# Reading an antibody interface on a TIGR02450 family Trp-rich protein

The starting design is an antibody Fv set against a TIGR02450 family Trp-rich protein from Alteromonadales, with the heavy chain supplying most of the interface. Every structure and binding effect here is a prediction, and nothing has been measured.

Target: MTQKNVVNPKHLLHSKWTAQQVVKKQKHFIVVELIVDDDNVVQACDIEAVINQQRQRIDWRLLKDKTVWLPGWK

Starting design: VH: QVQLVQSGAEVKKPGASVKVSCKASGYTFKNYYMSWVRQAPGQGLEWMGWILPYYGTTSYNQKLQGRVTMTTDTSTSTAYMELRSLRSDDTAVYYCARLRYDILGLLDYWGQGTLVTVSS VL: DIVMTQSPDSLAVSLGERATINCKSSQSLLESPLEINLLTWYQQKPGQPPKLLIYWASRRYSGVPDRFSGSGSGTDFTLTISSLQAEDVAVYYCQSGKDDLLTFGQGTKLEIK

The predicted pose of the binder on its target:
């Protein structure tokens, strides 16, 4: 069975992540913004690559994919 | 664009408390740490602590931990620093400064400073 | 605790000449997973709050003139002003970003000779 990362949106802001595949020299990321709906339910987050401070918005549930993301800076 | 505007100067007696405010604009207030730094006259910079408004979590300089409380009001984008049991050596200019993230150490925007004078 | 020590405490340099300020930390500021030195330089002009100059030892903050450069790694860091201008009169601080507590050096006062 494929294991998934445990991701809690209540602790998502400023969480640290490592990409399993390095693209454009971007390996280490931090969650810098949470995107919530009118009911304060987290829908998305902005992740920022540490090396160049470039941001991208993702569905926060993508961080559950262990084949793409490792929790922490590794 | 990003602005941090602090409350005005205060004159206090030893044993009193002071509460300095810092109103932020130009960014998503709750997503960034707010740090407080003080500077006694003719002296260097001393970091006091930070707060992350989103979670209300704080970290304080151990030398001040028993006397300092940092809070925020996210509805007004305002951070507060309260220092209790004031002594004459607490006379300083108090700055708020935005910290990009806790571990990377960038205080990228600073308030104008608030002079707190403690005298008998 | 990280101790940040600057040298010299004060410095007088002629206009157009090179100014060099050193900062030493009691521990390495290299963040191994990131391979970044978590060392920041600030400029504080008289009567003003500090301003961010250089972060991660060598990266200039937006709007900082290119006469300012930072170098060094581990425990030894240097701020260099390649051609001193009158507006560069200030106190310069280094700061560690490595721990939960931000630690400043004692400052270096730069004056025109």
């Amino acid at each position: 069975m494929t294991q998934k990362n445990v991701v809690n949106p209540k602790h998502l802001l400023h969480s640290k992540w490592t990409a399993q595949q390095v693209v454009k020299k971007q390996k280490h990321f931090i969650v810098v913004e949470l995107i919530v709906d009118d009911d304060n339910v987290v829908q998305a987050c902005d992740i920022e690559a540490v090396i160049n401070q470039q941001r991208q918005r993702i569905d926060w549930r993508l961080l559950k994919d262990k084949t793409v993301w490792l929790p922490g800076w590794k | 664009q990003v602005q941090l505007v602090q409350s005005g100067a205060e004159v206090k007696k030893p044993g009193a408390s002071v509460k300095v405010s810092c109103k932020a604009s130009g960014y998503t207030f709750k997503n960034y740490y707010m740090s407080w730094v003080r500077q006694a006259p003719g002296q260097g910079l001393e970091w006091m602590g930070w707060i992350l408004p989103y979670y209300g979590t704080t970290s304080y300089n151990q030398k001040l931990q028993g006397r300092v409380t940092m809070t925020t009001d996210t509805s007004t984008s305002t951070a507060y620093m309260e220092l209790r049991s004031l002594r004459s050596d607490d006379t300083a200019v108090y700055y708020c400064a935005r910290l990009r993230y806790d571990i990377l150490g960038l205080l990228d925007y600073w308030g104008q400073g608030t002079l707190v004078t403690v005298s008998s | 605790d990280i101790v940040m020590t600057q040298s010299p405490d004060s410095l007088a340099v002629s206009l157009g000449e090179r100014a060099t300020i050193n900062c030493k930390s009691s521990q390495s500021l290299l963040e191994s997973p990131l391979e970044i030195n978590l060392l920041t330089w600030y400029q504080q002009k008289p009567g003003q709050p500090p301003k961010l100059l250089i972060y991660w030892a060598s990266r200039r903050y937006s709007g900082v003139p290119d006469r300012f450069s930072g170098s060094g790694s581990g425990t030894d860091f240097t701020l260099t002003i390649s051609s001193l201008q009158a507006e560069d009169v200030a106190v310069y601080y280094c700061q560690s970003g490595k721990d939960d507590l931000l630690t400043f050096g004692q400052g270096t006062k730069l004056e025109i000779k």

Numbering runs sequentially along each chain, without an antibody numbering scheme. Heavy-chain Leu52, Tyr54 and Tyr55 in CDR-H2 gather around target Leu13. Neighboring His14 meets heavy-chain Asn31, Tyr33, Leu52 and Tyr101. Light-chain Pro33, Leu34 and Trp56, together with heavy-chain Leu104, cover a patch formed by target His28, Val50 and Trp73.

## CDR-H1 and CDR-H2

Trial 1 combines heavy-chain N31S and Y54F, and is predicted to stabilize the complex. Ser31 keeps the backbone hydrogen bond to target His14, while Phe54 lies against target Leu13 and Leu34 as tyrosine did. Heavy-chain Thr28 gains a hydrogen bond to target Glu33, and light-chain Glu31 reaches target Trp73. A ring without a hydroxyl plausibly suits the leucines, though neither swap is tested alone. Both enter the working design.

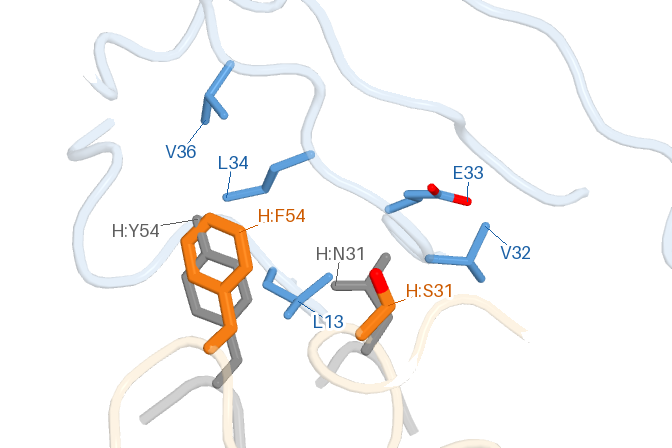
Heavy-chain N31S and Y54F near target Leu13, Glu33 and Leu34, with old side chains gray, new ones orange and target residues blue. Dashes in these pictures mark polar contacts in a single prediction; the discussion ignores those that don't recur across predictions.

In trial 2, heavy-chain K30I comes out behind in the prediction. Lys30 only grazes target Leu13 and Val36, and isoleucine grazes just Leu13, so the added hydrophobicity buys no real packing. Light-chain Glu31 also leaves target Trp73, but these small shifts do not clearly explain the result.

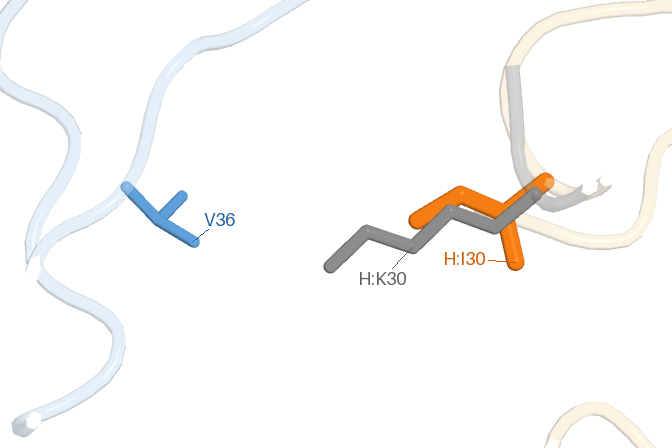
Heavy-chain K30I beside target Val36.

## CDR-H3 and the light-chain loops

Trial 3, heavy-chain R100A with light-chain L34V, is disfavored by the calculation. In the working design, Arg100 forms a salt bridge with target Glu48 while sitting near the like charge of Arg55. Alanine has neither interaction. Val34 still meets target His28, Val50 and Trp73, but light-chain Trp56 loses Val50 and heavy-chain Tyr32 loses its hydrogen bond to Arg55. Either shortened side chain could be responsible.

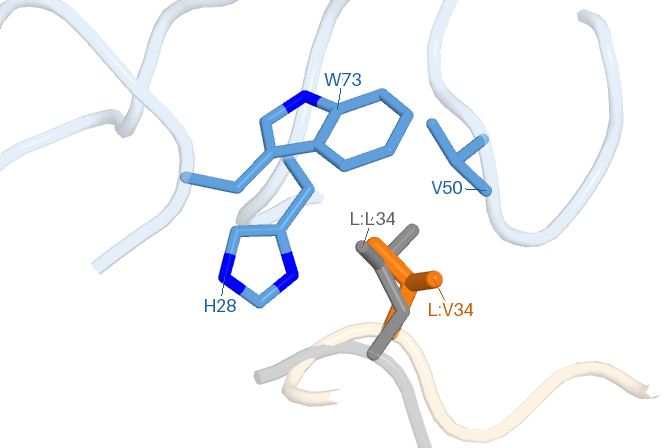
Light-chain L34V with target His28, Val50 and Trp73.

Heavy-chain L52S and Y101N, in trial 4, are predicted to destabilize the complex greatly. Leu52 had rested on target Leu13 and His14, and Tyr101 on His14 and Ile30. The variant cannot be placed reliably, so its contacts are unknown. Small polar residues probably leave too little packing around His14.

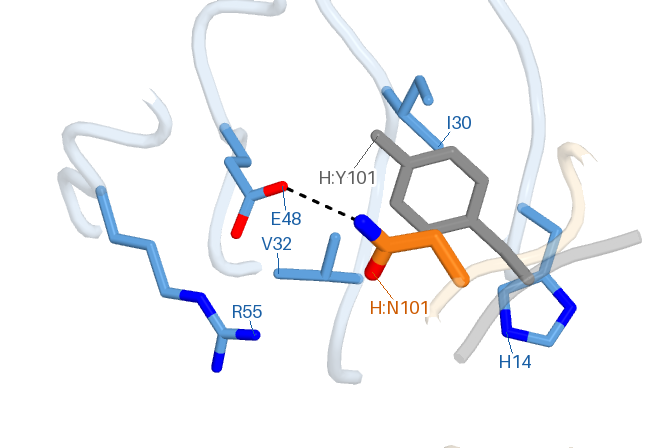
Heavy-chain Y101N with target His14, Ile30, Val32, Glu48 and Arg55.

Trial 5 pairs heavy-chain I103L with light-chain E31H and comes out ahead in the prediction. Ile103 had no lasting contact, whereas leucine, which branches farther from the backbone, reaches target Gln53. His31 keeps the contact with target Trp73 and offers a ring in place of a carboxylate. Either may help, and the gain comes even though heavy-chain Arg100 loses its salt bridge to target Glu48. Both swaps carry forward.

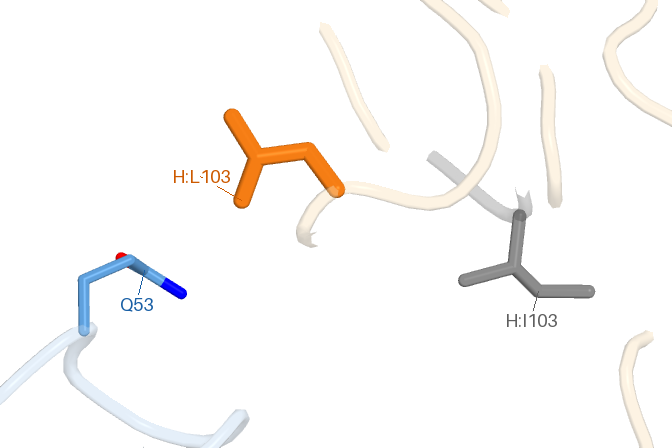
Heavy-chain I103L near target Gln53, with the old binder laid onto the new pose.

The calculation strongly disfavors trial 6, heavy-chain Y101F plus L103K. Tyr101 had touched target His14, Lys16 and Ile30, but phenylalanine keeps only His14. Lys103 scarcely reaches target Gln53, and light-chain Trp56 comes off target Val50. Thinner packing is a likely cause, although the missing hydroxyl cannot be separated from the added charge.

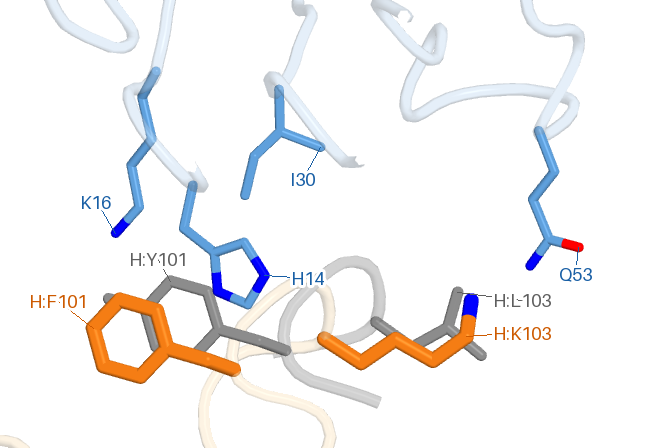
Heavy-chain Y101F and L103K with target His14, Lys16, Ile30 and Gln53.

In trial 7, light-chain L101I is predicted to stabilize the complex. Neither residue at this CDR-L3 position makes a lasting target contact, so the interface offers no explanation. An indirect effect on loop shape is possible. Ile101 joins the working design.

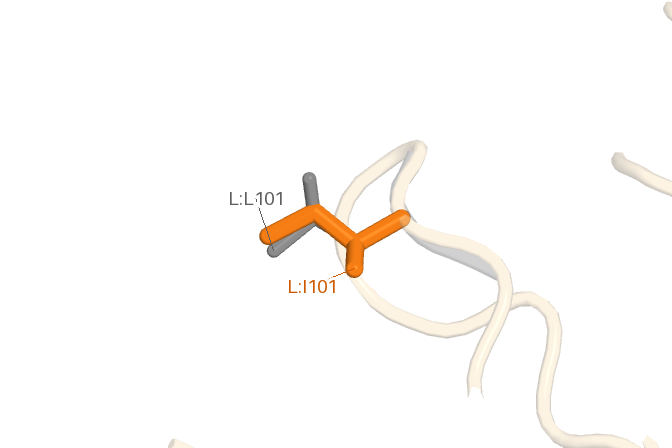
Light-chain L101I, with no target residue close enough to be drawn.

Trial 8, heavy-chain R100Y with light-chain H31W, comes out far behind in the prediction. Tyr100 removes the like-charge pairing with target Arg55 and hydrogen bonds to both Glu48 and Arg55, while Trp31 stays on target Trp73. However, heavy-chain Asp102 and Leu103 lose their packing on target Glu48 and Gln53. The new rings may disturb the fit of CDR-H3 by more than the hydrogen bonds repay.

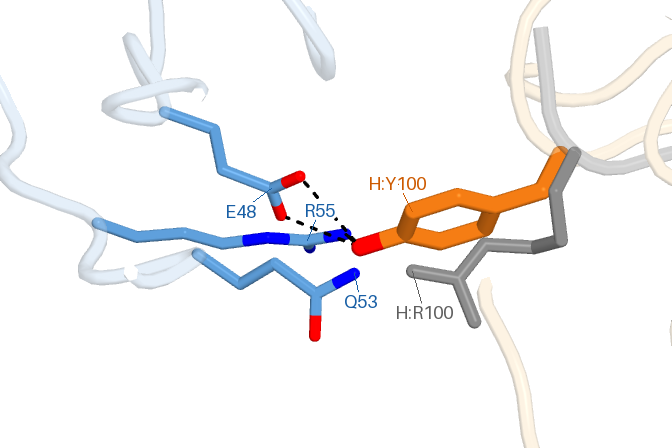
Heavy-chain R100Y with target Glu48, Gln53 and Arg55.

## Around target Leu13 and His14

Trial 9 introduces heavy-chain Y33N and F54L, and the predicted stability is about unchanged. Asn33 only brushes target His14, where tyrosine had packed, while Leu54 preserves the contacts with target Leu13 and Leu34. Heavy-chain Ser31 gains a hydrogen bond to target Glu33, and Tyr55 loses one to the backbone of target Pro9. The swaps may each be tolerated or may offset one another. Neither is kept.

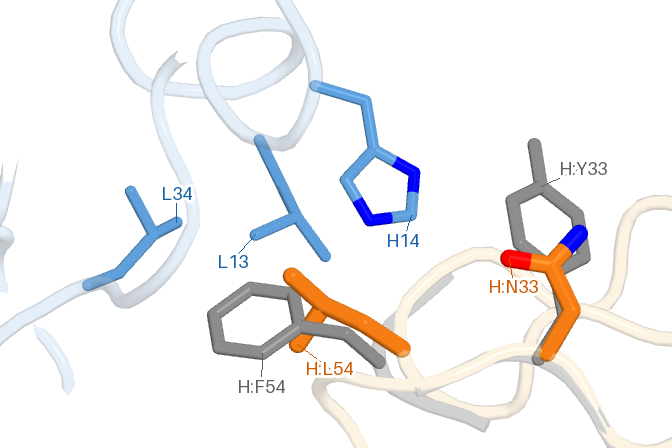
Heavy-chain Y33N and F54L with target Leu13, His14 and Leu34.

Heavy-chain F54I alone, in trial 10, is disfavored by the calculation. The same hydrogen bonds shift as in trial 9, but isoleucine hardly reaches target Leu13 and Leu34. Since tyrosine, phenylalanine and leucine all pack there, shape seems to matter, and branching next to the backbone probably fits poorly.

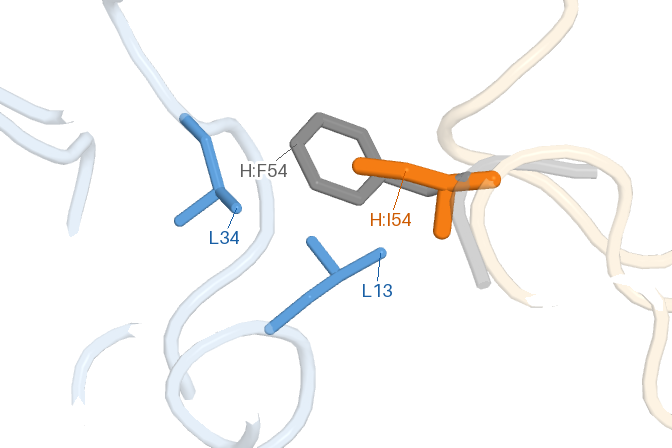
Heavy-chain F54I with target Leu13 and Leu34.

Trial 11, heavy-chain L52I and Y55W, is predicted to destabilize the complex. Ile52 holds target His14 but lets go of Leu13. Trp55 lies against target Lys10, His11 and Leu13, yet lacks the hydrogen bonds Tyr55 made to the backbone of Pro9, Leu12 and Leu13. A hydroxyl suits exposed loop backbone, and a larger ring may be a poor substitute, though Ile52 could share the blame.

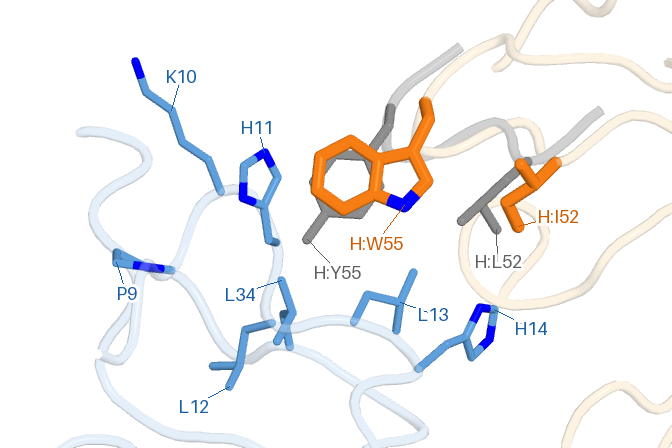
Heavy-chain L52I and Y55W with target Pro9 through His14 and Leu34.

## The Trp73 patch and the polar strands

In trial 12, light-chain P33L comes out behind in the prediction. Proline touched target Trp73, and leucine adds His28 and Lys74. Meanwhile, light-chain His31 loses target Trp73 and light-chain Trp56 loses target Val50. Compact, rigid proline may hold CDR-L1 in a shape that lets nearby residues pack.

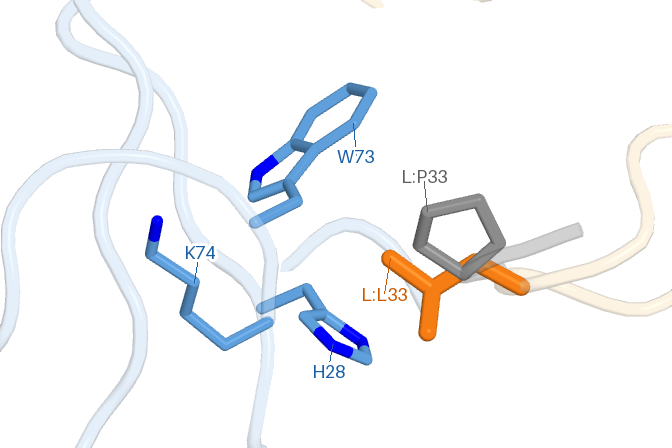
Light-chain P33L with target His28, Trp73 and Lys74.

Heavy-chain D102P and light-chain H31D make up trial 13, which the calculation strongly disfavors. Asp102 had lain against target Glu48 despite their like charges, and His31 against target Trp73. Neither replacement holds a contact. Heavy-chain Arg100 regains its salt bridge, but heavy-chain Tyr101, Leu103 and Leu104 lose target His14, Gln53 and Trp73, respectively. Such widespread loss suggests a displaced CDR-H3, whichever swap causes it.

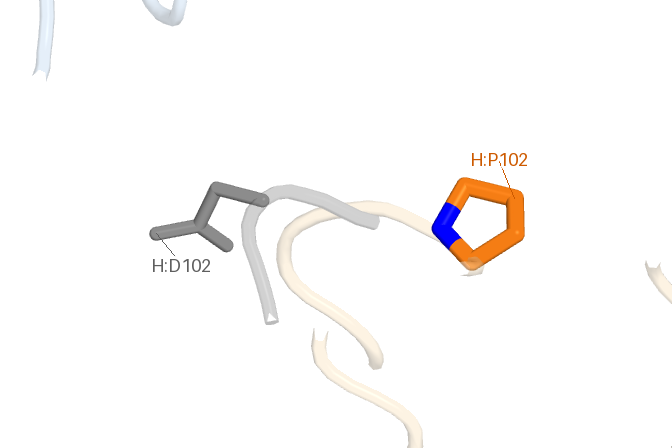
Heavy-chain D102P, with the old binder laid onto the new pose and no target residue close enough to be drawn.

Trial 14, heavy-chain T28N plus L103K, is predicted to destabilize the complex sharply. Asn28 reproduces threonine's hydrogen bond and packing with target Glu33. As in trial 6, Lys103 largely loses target Gln53, and heavy-chain Asp102 shifts from target Glu48 to Ile30. The repeated pattern casts suspicion on lysine, although it is never tried alone.

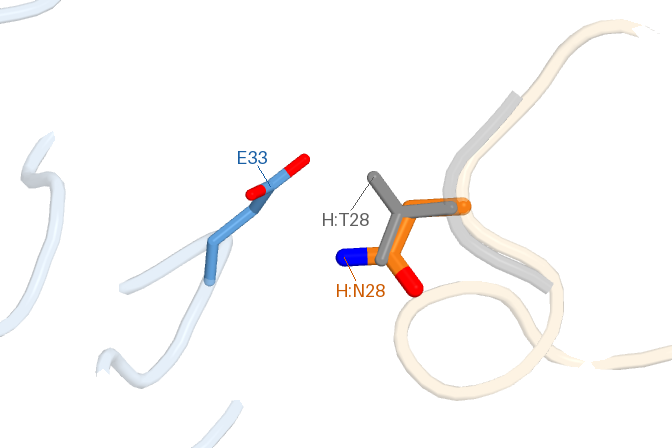
Heavy-chain T28N beside target Glu33.

Heavy-chain Y101L with light-chain L34N comes out far behind in the prediction in trial 15. Tyr101 had covered target His14 and Ile30, and Leu34 had spanned target His28, Val50 and Trp73. No dependable pose emerges for the variant. Removing a ring from one patch while making another polar may weaken both at once.

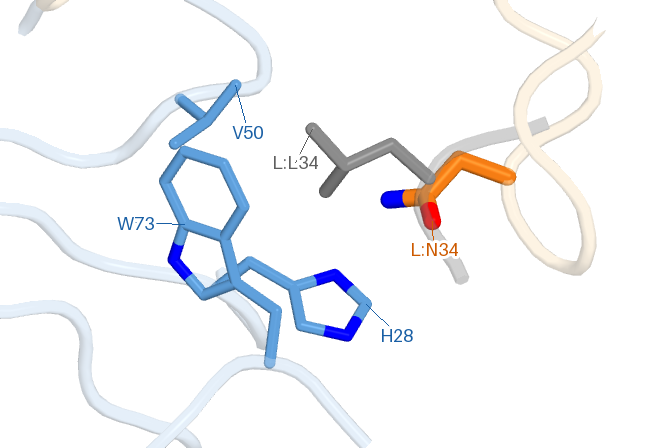
Light-chain L34N with target His28, Val50 and Trp73, the variant laid onto the earlier design's pose.

Trial 16 brings heavy-chain S31M and Y32E, and is heavily disfavored by the calculation. Met31 retains the backbone hydrogen bond to target His14 and adds packing on target Leu13, Glu33 and Leu34. Glu32, despite its complementary charge, makes only glancing contact with target Arg55, which Tyr32 had hydrogen bonded. Heavy-chain Tyr55 also loses target Pro9, and light-chain Pro33 loses target Trp73. Glutamate may be too short, or methionine may nudge the pose.

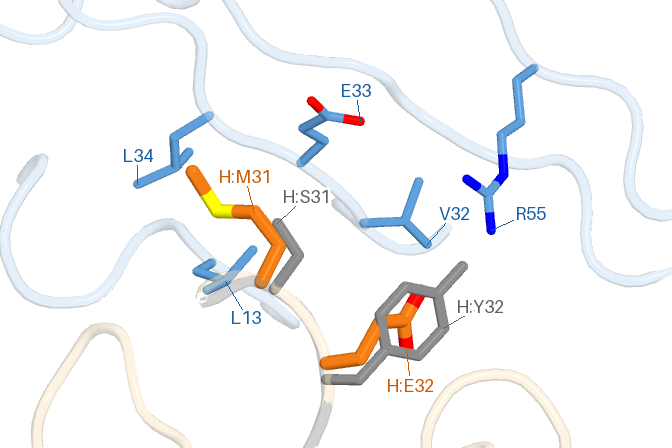
Heavy-chain S31M and Y32E with target Leu13, Val32, Glu33, Leu34 and Arg55.

In trial 17, heavy-chain D102N and L104Y are predicted to destabilize the complex substantially. Asn102 replaces the like-charge contact at target Glu48 with a hydrogen bond and touches Ile30. Tyr104 stays on target Trp73, as leucine did, and adds a hydrogen bond to Lys16. These contacts look attractive and do not account for the result.

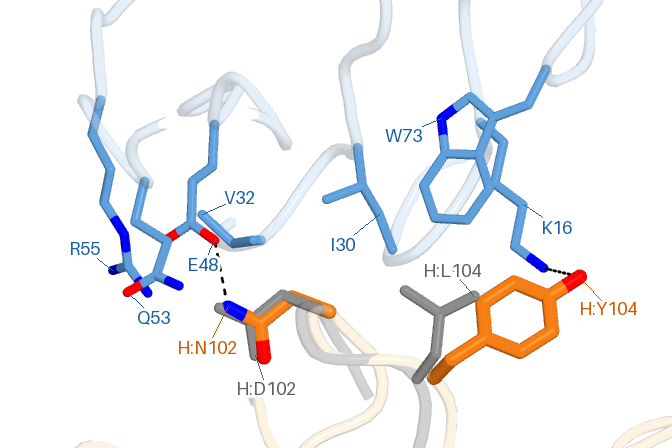
Heavy-chain D102N and L104Y with target Lys16, Ile30, Glu48, Arg55 and Trp73.

Trial 18, heavy-chain R100L, comes out behind in the prediction. Arginine sat near the like charge of target Arg55, and leucine makes no lasting contact, so removing the apparent repulsion is not enough. Arginine may contribute through longer-range attraction to target Glu48 or by supporting CDR-H3.

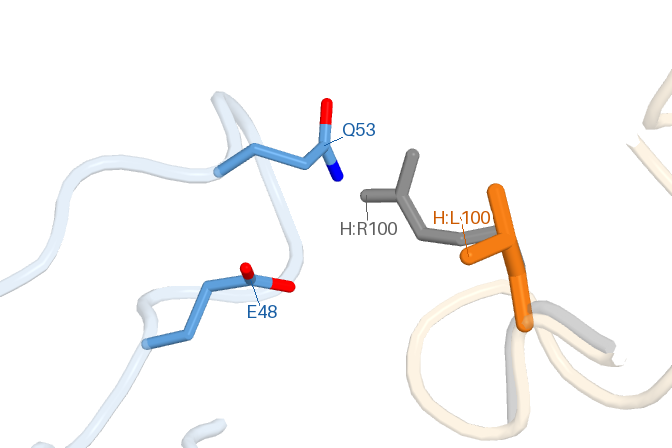
Heavy-chain R100L with target Glu48 and Gln53.

## The complete interface

The best design is the working design from trial 7, carrying heavy-chain N31S, Y54F and I103L and light-chain E31H and L101I. It comes out far ahead of the start in the prediction, with a confidently modelled interface.

Final design: VH: QVQLVQSGAEVKKPGASVKVSCKASGYTFKSYYMSWVRQAPGQGLEWMGWILPFYGTTSYNQKLQGRVTMTTDTSTSTAYMELRSLRSDDTAVYYCARLRYDLLGLLDYWGQGTLVTVSS VL: DIVMTQSPDSLAVSLGERATINCKSSQSLLHSPLEINLLTWYQQKPGQPPKLLIYWASRRYSGVPDRFSGSGSGTDFTLTISSLQAEDVAVYYCQSGKDDILTFGQGTKLEIK

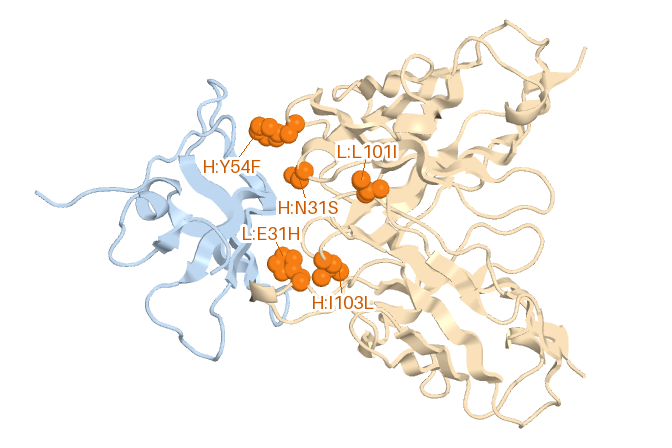
The whole final complex, with the target pale blue, the binder pale orange and side chains that differ from the start as orange spheres.

## What this target wants from a binder

The predictions favor close packing around target Leu13, His14 and Ile30, supplied by heavy-chain Leu52, Tyr101 and a nonpolar residue with enough reach at 54, such as phenylalanine. Heavy-chain Tyr55 provides a hydroxyl for the neighboring loop backbone. Around target Val50 and Trp73, they favor light-chain His31, Pro33, Leu34 and Trp56, with heavy-chain Leu104.

On the polar strands, the favored heavy-chain arrangement has Thr28 at target Glu33, Tyr32 at Arg55 and Leu103 at Gln53, with a small Ser31 and with Arg100 and Asp102 left in place. Away from the target, isoleucine is favored at light-chain 101.

Single swaps argue against isoleucine at heavy-chain 30 or 54, and leucine at heavy-chain 100 or light-chain 33. Paired swaps argue less directly against replacing heavy-chain Tyr101, putting lysine at heavy-chain 103, or making the main packing residues small and polar. In these predictions, an extra hydrogen bond or a relieved like-charge pair is no guarantee of improvement, especially when existing packing is lost.